Client: One arginine stands out in a largely hydrophobic patch of helices on the bacterial flagellar protein FliS, and I have a nanobody designed for that patch.

The target is: MQNTATYRTNKLNTYLANEILNSSPEKLLIKVFDYAIVSSQKHDIVKTNEAIQQLINALRFDNEEMSAISTGLLRLYQFCQDQMRKRNYDVVKEILVQLRETWINVFRQVNSNGL

The starting binder is: EVQLLESGGGLVQAGDSLRLSCAASGRTKSTLGMGWFRQAPGKEREFVAAISLVDDITYYADSVKGRFTISRDNAKNTVYLQMNSLKPEDTAIYYCAADGVRGFLFGFNEDNADYWGQGTQVTVSS

Predicted complex (target, then binder):
């Protein structure tokens, strides 16, 4: 487990803040999903739901289009936390894997258009 | 993979009712939405109705609102389309479709549906 994946909510010291700012936001997001996926495979409700909470805390509502997507993500993340509490680990893992794949495809599309 | 099997189609008179069923099997745990499209001869396939398996929110095309009702049975991985007050213009092949996270976030539509059934014919005579 990488320490940088666990600092999502803290006011970090200057050195760690620079590490986070120098990392691609896409890479940080994928690391959180990977941590949540592994934790869900281990049936670790606490770690999984804390990782999902970091995904929730990272949601942005800057404009109408982003707010619509973030609202859908919030509904889905909260569903996953509830499913973990109900011990439905496989459903949560499948959703987290699909989310990870969805964001990789979005990142690939954005990078292709960024020329 | 998810397999979708439609049933309940047939020939009916205008004003009649019909209930379609769509049974999902396979890796259904990754499916977050299910619903129906239809394709009349010579026309493009169009959205009819969908239900979110996350929170049971339902969606309808304007042309069927008030006449069609989508519902589900969680225990059977089955979605139903109750079609009331049928009209000749409802004549089409009705396809069941299912989506996952992409459809949940970006809309239940033809581009985001991951799985499709083979379709069931509904014919409404005058």
């Amino acid at each position: 487990m990488q320490n940088t994946a666990t600092y999502r909510t803290n006011k970090l010291n200057t050195y760690l803040a620079n590490e986070i700012l120098n990392s691609s936001p896409e890479k940080l997001l994928i690391k959180v999903f990977d941590y949540a996926i592994v934790s869900s495979q281990k049936h670790d409700i606490v770690k999984t739901n804390e990782a999902i909470q970091q995904l929730i805390n990272a949601l942005r509502f800057d404009n109408e289009e982003m707010s619509a997507i973030s609202t859908g993500l919030l509904r889905l993340y909260q569903f996953c936390q509830d499913q973990m509490r109900k011990r439905n680990y496989d459903v949560v893992k499948e959703i987290l894997v699909q989310l990870r794949e969805t964001w990789i495809n979005v990142f690939r599309q954005v990078n292709s258009n960024g020329l | 993979e998810v397999q979708l099997l439609e049933s309940g189609g047939g020939l009916v008179q205008a004003g009649d009712s019909l209930r379609l069923s769509c049974a999902a099997s396979g890796r259904t745990k990754s499916t977050l939405g299910m619903g129906w499209f239809r394709q009349a001869p010579g026309k493009e396939r169009e959205f009819v109705a969908a239900i979110s398996l996350v929170d049971d929110i339902t969606y309808y095309a304007d042309s069927v609102k008030g006449r069609f009702t989508i519902s589900r049975d969680n225990a059977k991985n089955t979605v139903y389309l109750q079609m009331n007050s049928l009209k000749p213009e409802d004549t089409a092949i009705y396809y069941c479709a299912a989506d996952g996270v992409r459809g949940f976030l970006f809309g239940f539509n033809e581009d985001n549906a991951d799985y499709w059934g083979q379709g069931t014919q509904v014919t409404v005579s005058s």

Consultant: I number both chains sequentially, without an antibody scheme. All structures and binding changes here come from computer prediction, with nothing measured in a lab. Each candidate is compared with the baseline, the best design so far.

Client: What happens with S52→K in CDR2 and G100→V in CDR3? The serine grazes that arginine, the target's R75, and the glycine grazes its Q98.

Consultant: Predicted binding is sharply reduced, and no reliable complex emerges. Lysine may repel R75, or valine may crowd the loop.

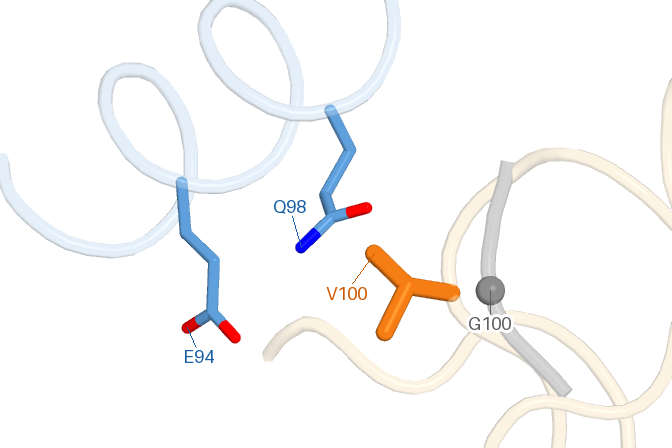
G100→V beside the target's E94 and Q98, with old side chains gray, new ones orange and target residues blue. Here and below, any dashes link polar atoms that lie close in one sampled model; the text counts only contacts that most of the models share.

Client: And T31→I in CDR1 with E110→L in CDR3? Neither original residue touches the target consistently.

Consultant: The pair is expected to hurt, and the binder's placement becomes uncertain. The contacts don't explain why.

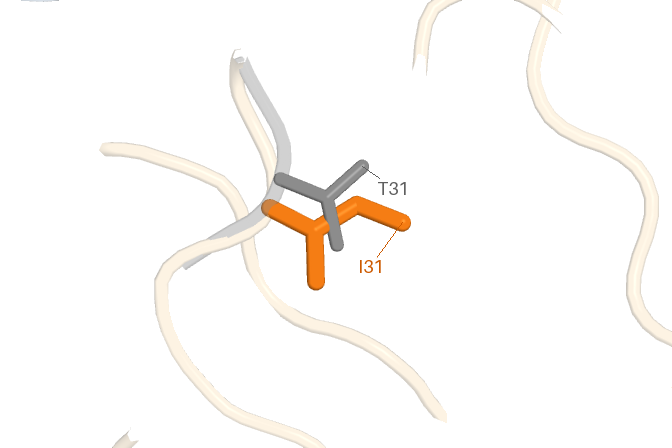
T31→I, with no target residue near enough to draw.

Client: Consider R27→N, R102→I and F104→L. The binder's R27 forms a salt bridge with the target's E94, R102 brushes T102, and F104 lies against G72, R75 and L76.

Consultant: The modelled interaction gets much weaker, with no trustworthy arrangement. Losing either the charge pair or the broad aromatic ring could be responsible.

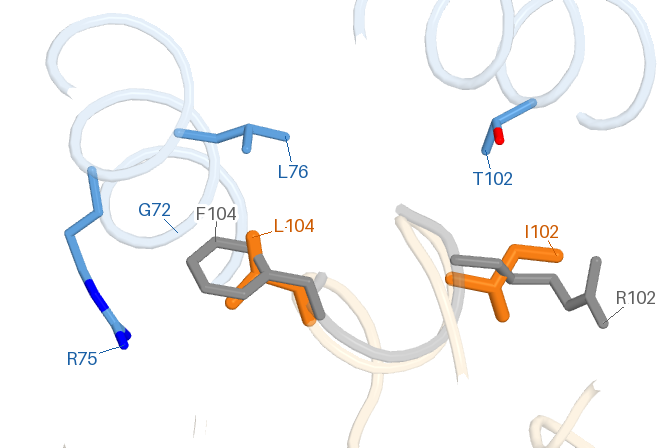
F104→L and R102→I near the target's G72, R75, L76 and T102.

Client: What about S30→V, L32→P and D99→Q? S30 has a backbone hydrogen bond to the target's Q98, L32 rests on its L76 and I95, and D99 has no regular partner.

Consultant: Predicted binding is improved, making this the baseline. V30 keeps the hydrogen bond and nestles against the target's V91, E94 and I95, P32 retains L76, and Q99 stays unengaged.

The binder also shifts. Its Y59 hydrogen-bonds to the target's R75 and its R102 settles on T102, while R27 and K29 lose their salt bridges to E94 and D90, and K29 leaves V91. Added hydrophobic contact and a stiffer CDR1 may outweigh those losses, though no swap can be credited alone.

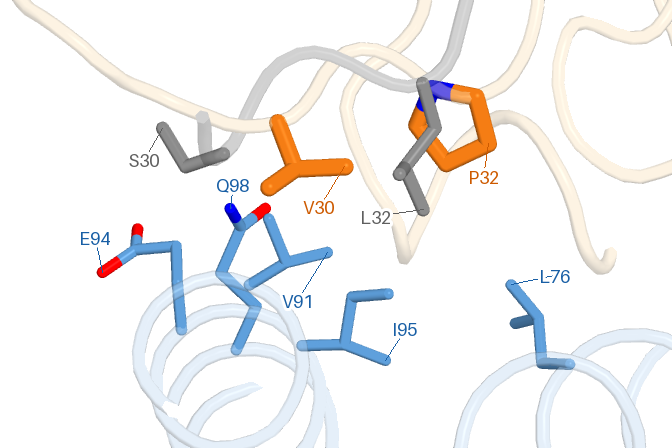
S30→V and L32→P with the target's L76, V91, E94, I95 and Q98.

Client: From there, V30→I and L105→V? V30 has the contacts you just described, and L105 covers the target's G72 and L73.

Consultant: These swaps are expected to hurt. I30 keeps the same neighbours but loses the hydrogen bond to Q98, while V105 reaches only L73. Hydrophobic character alone seems insufficient without the matching shape.

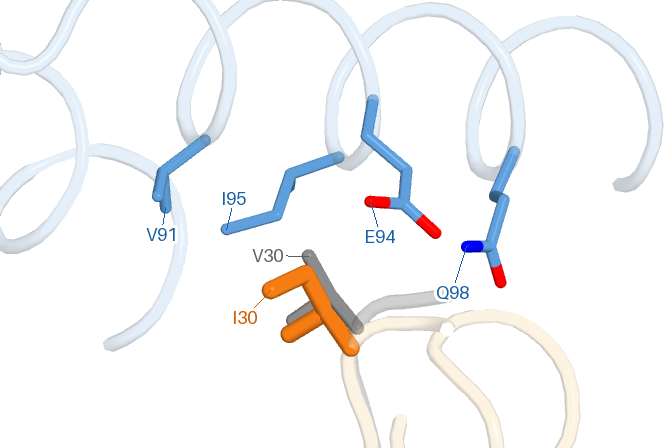
V30→I among the target's V91, E94, I95 and Q98.

Client: How about I57→W, G100→T and R102→Y? I57 skims the target's R75, G100 skims Q98, and the binder's R102 leans on T102.

Consultant: Predicted binding is essentially unchanged, so the baseline stays. W57 and T100 remain marginal. Y102 spreads across the target's R8, L12 and T102 and hydrogen-bonds to T9, including its backbone. Those additions may be worth little, or be offset by the other swaps.

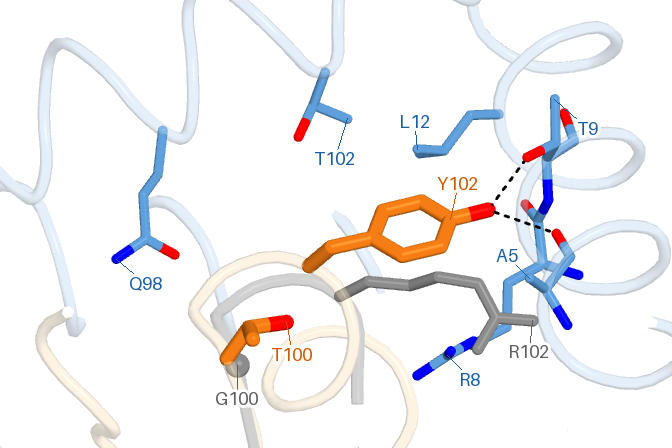
R102→Y and G100→T near the target's R8, T9, L12, Q98 and T102, with the old binder overlaid on the new pose.

Client: Take T28→K and V101→T. T28 makes no lasting contact. V101 sits against the target's I95, Q98 and L99, with a backbone hydrogen bond to Q98.

Consultant: Modelled binding weakens greatly, and the docking is unreliable. Threonine has valine's shape but brings a hydroxyl into greasy surroundings. That is my main suspect, although K28 may contribute.

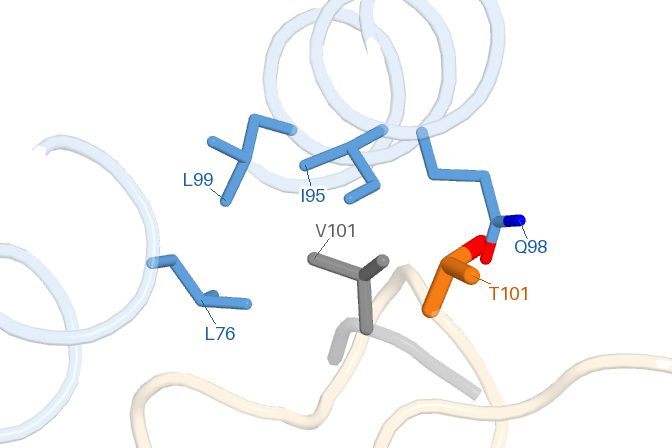
V101→T by the target's L76, I95, Q98 and L99, overlaid on the earlier pose.

Client: And G100→L with L105→N? The glycine just reaches the target's Q98, and the leucine lies over its G72 and L73.

Consultant: I expect these to hurt badly, and no dependable complex appears. Asparagine probably suits that nonpolar surface poorly, and leucine may be too bulky at 100.

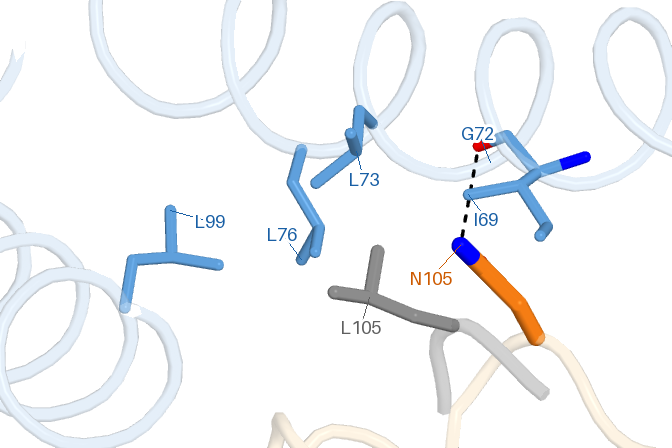
L105→N near the target's I69, G72, L73, L76 and L99.

Client: What of R102→Q and F106→M? The arginine rests on the target's T102, the phenylalanine on its I69.

Consultant: The modelled interaction gets stronger, and both swaps enter the baseline. The binder's Q102 keeps touching the target's T102 and adds a hydrogen bond to it. M106 has no consistent contact, and the binder's Y59 loses its bond to R75. A neutral amide pairing with threonine plausibly explains the gain, but it isn't isolated.

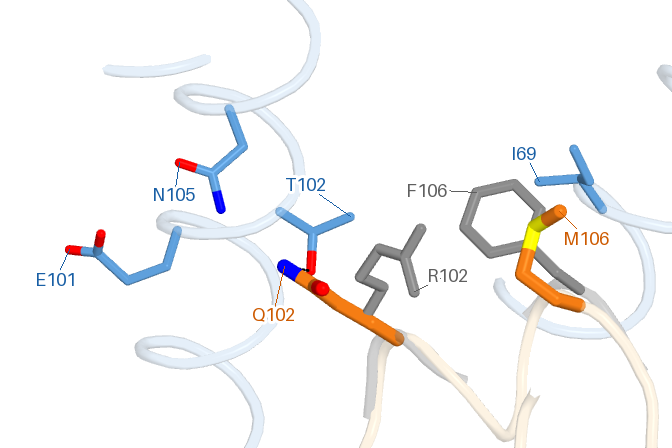
R102→Q and F106→M with the target's I69, E101, T102 and N105.

Client: Suppose we take V30→Y and S52→D. V30 meets the target's V91, E94 and I95, and S52 now hydrogen-bonds to its R75.

Consultant: Predicted binding is greatly reduced. Y30 keeps those neighbours and adds F79 and a backbone hydrogen bond to Q98, and D52 forms a salt bridge with R75. However, the binder's P32 comes off L76. Tyrosine may wedge CDR1 away, or D52 may sit badly near the binder's similarly charged D55.

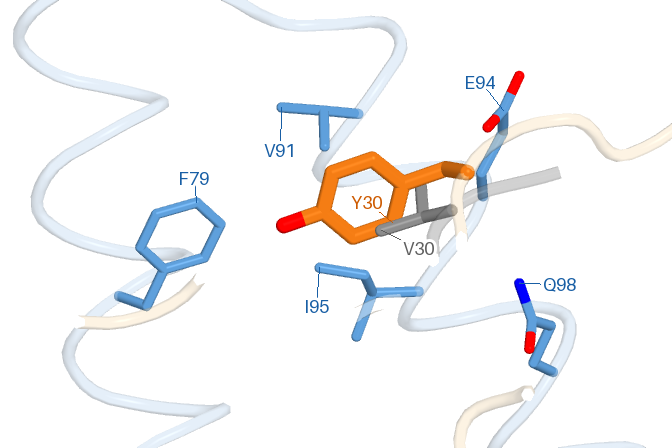
V30→Y among the target's F79, V91, E94, I95 and Q98.

Client: What about V30→P, D55→T and G100→P? V30 contacts the target's V91, E94 and I95, D55 forms a salt bridge with R75, and G100 grazes Q98.

Consultant: The modelled interaction is far weaker, with no convincing placement. Threonine cannot supply the charge pair, and the prolines may distort their loops.

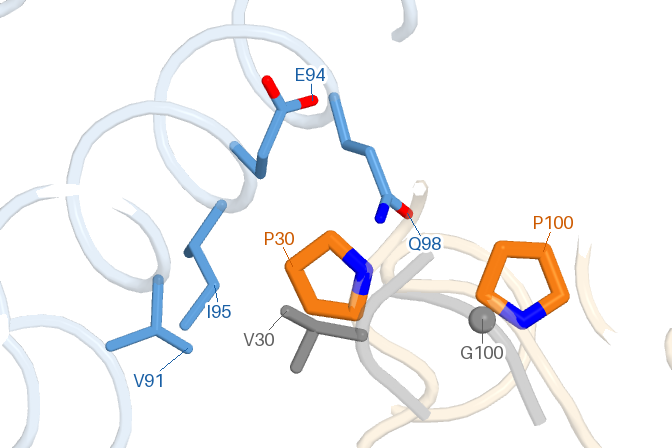
V30→P and G100→P near the target's V91, E94, I95 and Q98.

Client: And G100→S with M106→F? The glycine only brushes the target's Q98, and the methionine has no stable partner.

Consultant: Together they are expected to help, and they join the baseline. The restored F106 regains the target's I69, S100 still only brushes Q98, and the binder's L105 loses a contact with L76. The ring's return may drive the gain, though serine could also steady the loop.

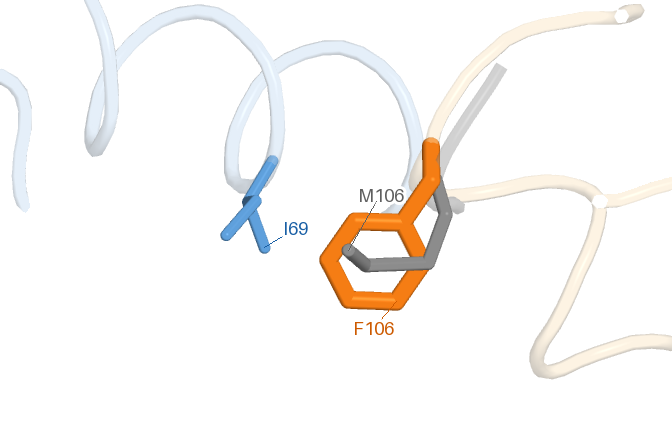
M106→F beside the target's I69.

Client: Consider D55→L, Y59→A and V101→Q. D55 pairs with the target's R75, which Y59 skims, and V101 sits against I95, Q98 and L99.

Consultant: Predicted binding drops steeply, leaving the complex ill-defined. The swaps remove a salt bridge and put a polar group into a hydrophobic spot, either of which could be enough.

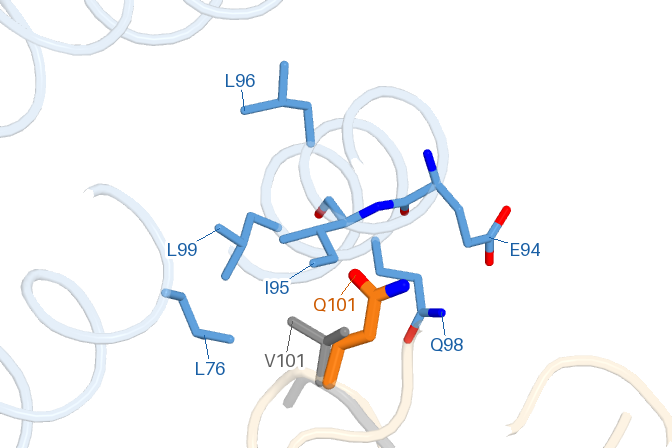
V101→Q near the target's L76, I95, Q98 and L99, overlaid on the earlier pose.

Client: How do L53→Y and L105→R fare? L53 lightly touches the target's F79, and L105 covers its G72 and L73.

Consultant: They are expected to hurt severely, and the binder finds no clear position. A long, charged arginine probably fits that nonpolar patch badly, though the tyrosine may also interfere.

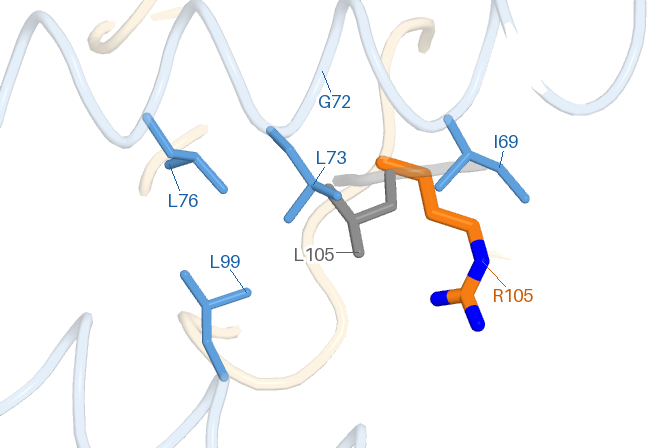
L105→R by the target's I69, G72, L73, L76 and L99, overlaid on the earlier pose.

Client: What about T28→Y, K29→Y and P32→Y? T28 grazes the target's E94, K29 grazes E94 and Q98, and P32 rests on L76.

Consultant: Modelled binding becomes much weaker, without a credible docking. So many large rings may overcrowd CDR1, especially where compact proline meets the helix.

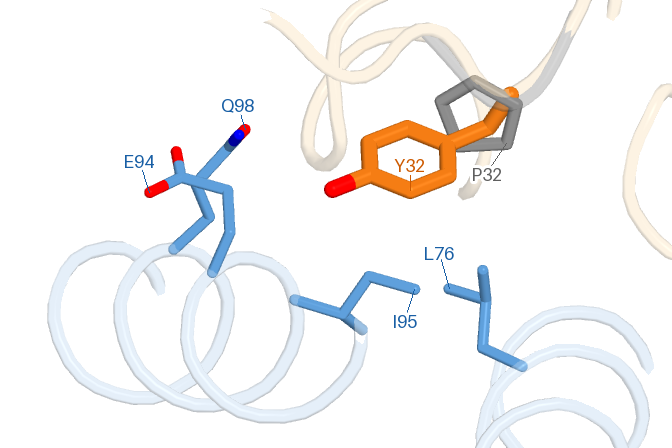
P32→Y near the target's L76, E94, I95 and Q98, overlaid on the earlier pose.

Client: And K29→H with Q102→L? K29 skims the target's E94 and Q98, and the binder's Q102 lies against T102.

Consultant: Predicted binding is reduced. H29 skims the same residues, while L102 leaves the target's T102 for its R8. Leucine may suit the threonine less well than a side chain with a polar group does, though H29 could share the blame.

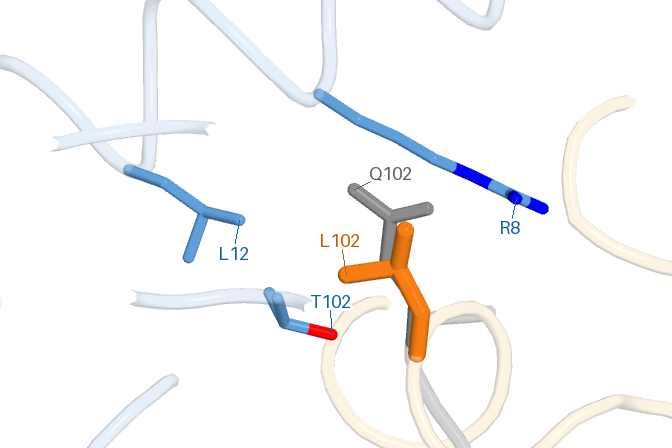
Q102→L near the target's R8, L12 and T102, with the old binder overlaid on the new pose.

Client: What happens with S52→G and F104→L? S52 hydrogen-bonds to the target's R75, and F104 lies across its R75 and L76.

Consultant: The modelled interaction gets far weaker, and the arrangement is doubtful. Both swaps plausibly loosen the hold on R75. F104→L also appears in an earlier candidate with a large predicted loss, but never alone.

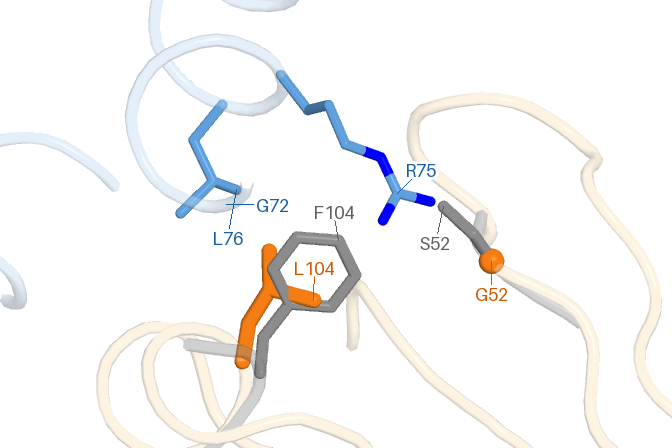
F104→L and S52→G by the target's G72, R75 and L76, overlaid on the earlier pose.

Client: Which design comes out best overall?

Consultant: The baseline carrying S30→V, L32→P, D99→Q, G100→S and R102→Q, with F106 restored. Its predicted binding is greatly improved over the start, and its interface is modelled with confidence.

Its sequence is: EVQLLESGGGLVQAGDSLRLSCAASGRTKVTPGMGWFRQAPGKEREFVAAISLVDDITYYADSVKGRFTISRDNAKNTVYLQMNSLKPEDTAIYYCAAQSVQGFLFGFNEDNADYWGQGTQVTVSS

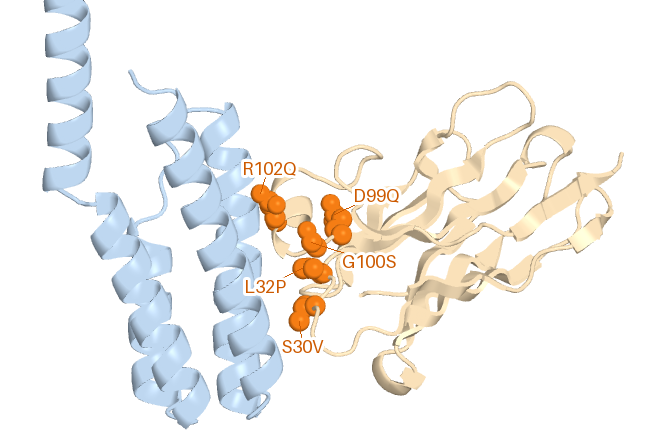
The final complex, with the target pale blue, the binder pale orange and side chains that differ from the start as orange spheres.

Client: So what does this target want from a binder?

Consultant: The predictions favor closely fitting hydrophobic side chains along its helices. In CDR3, that means V101 against the target's I95 and L99, with a backbone bond to Q98, aromatic F104 across R75 and L76, L105 over G72 and L73, and F106 on I69. Elsewhere, compact residues suit it: the binder's V30 by the target's V91 and I95, P32 on L76, and V54 on F79.

They also favor specific polar partners: the binder's acidic D55 and small S52 for the target's R75, and glutamine at 102 for its T102, with small serine at binder position 100.

They argue against polar or charged residues at binder positions 101 and 105, bulky rings at 30 and 32, shrinking F104 and removing D55's charge. Extra contacts alone don't guarantee better predicted binding. Because the swaps come in groups, each single-position preference remains an inference.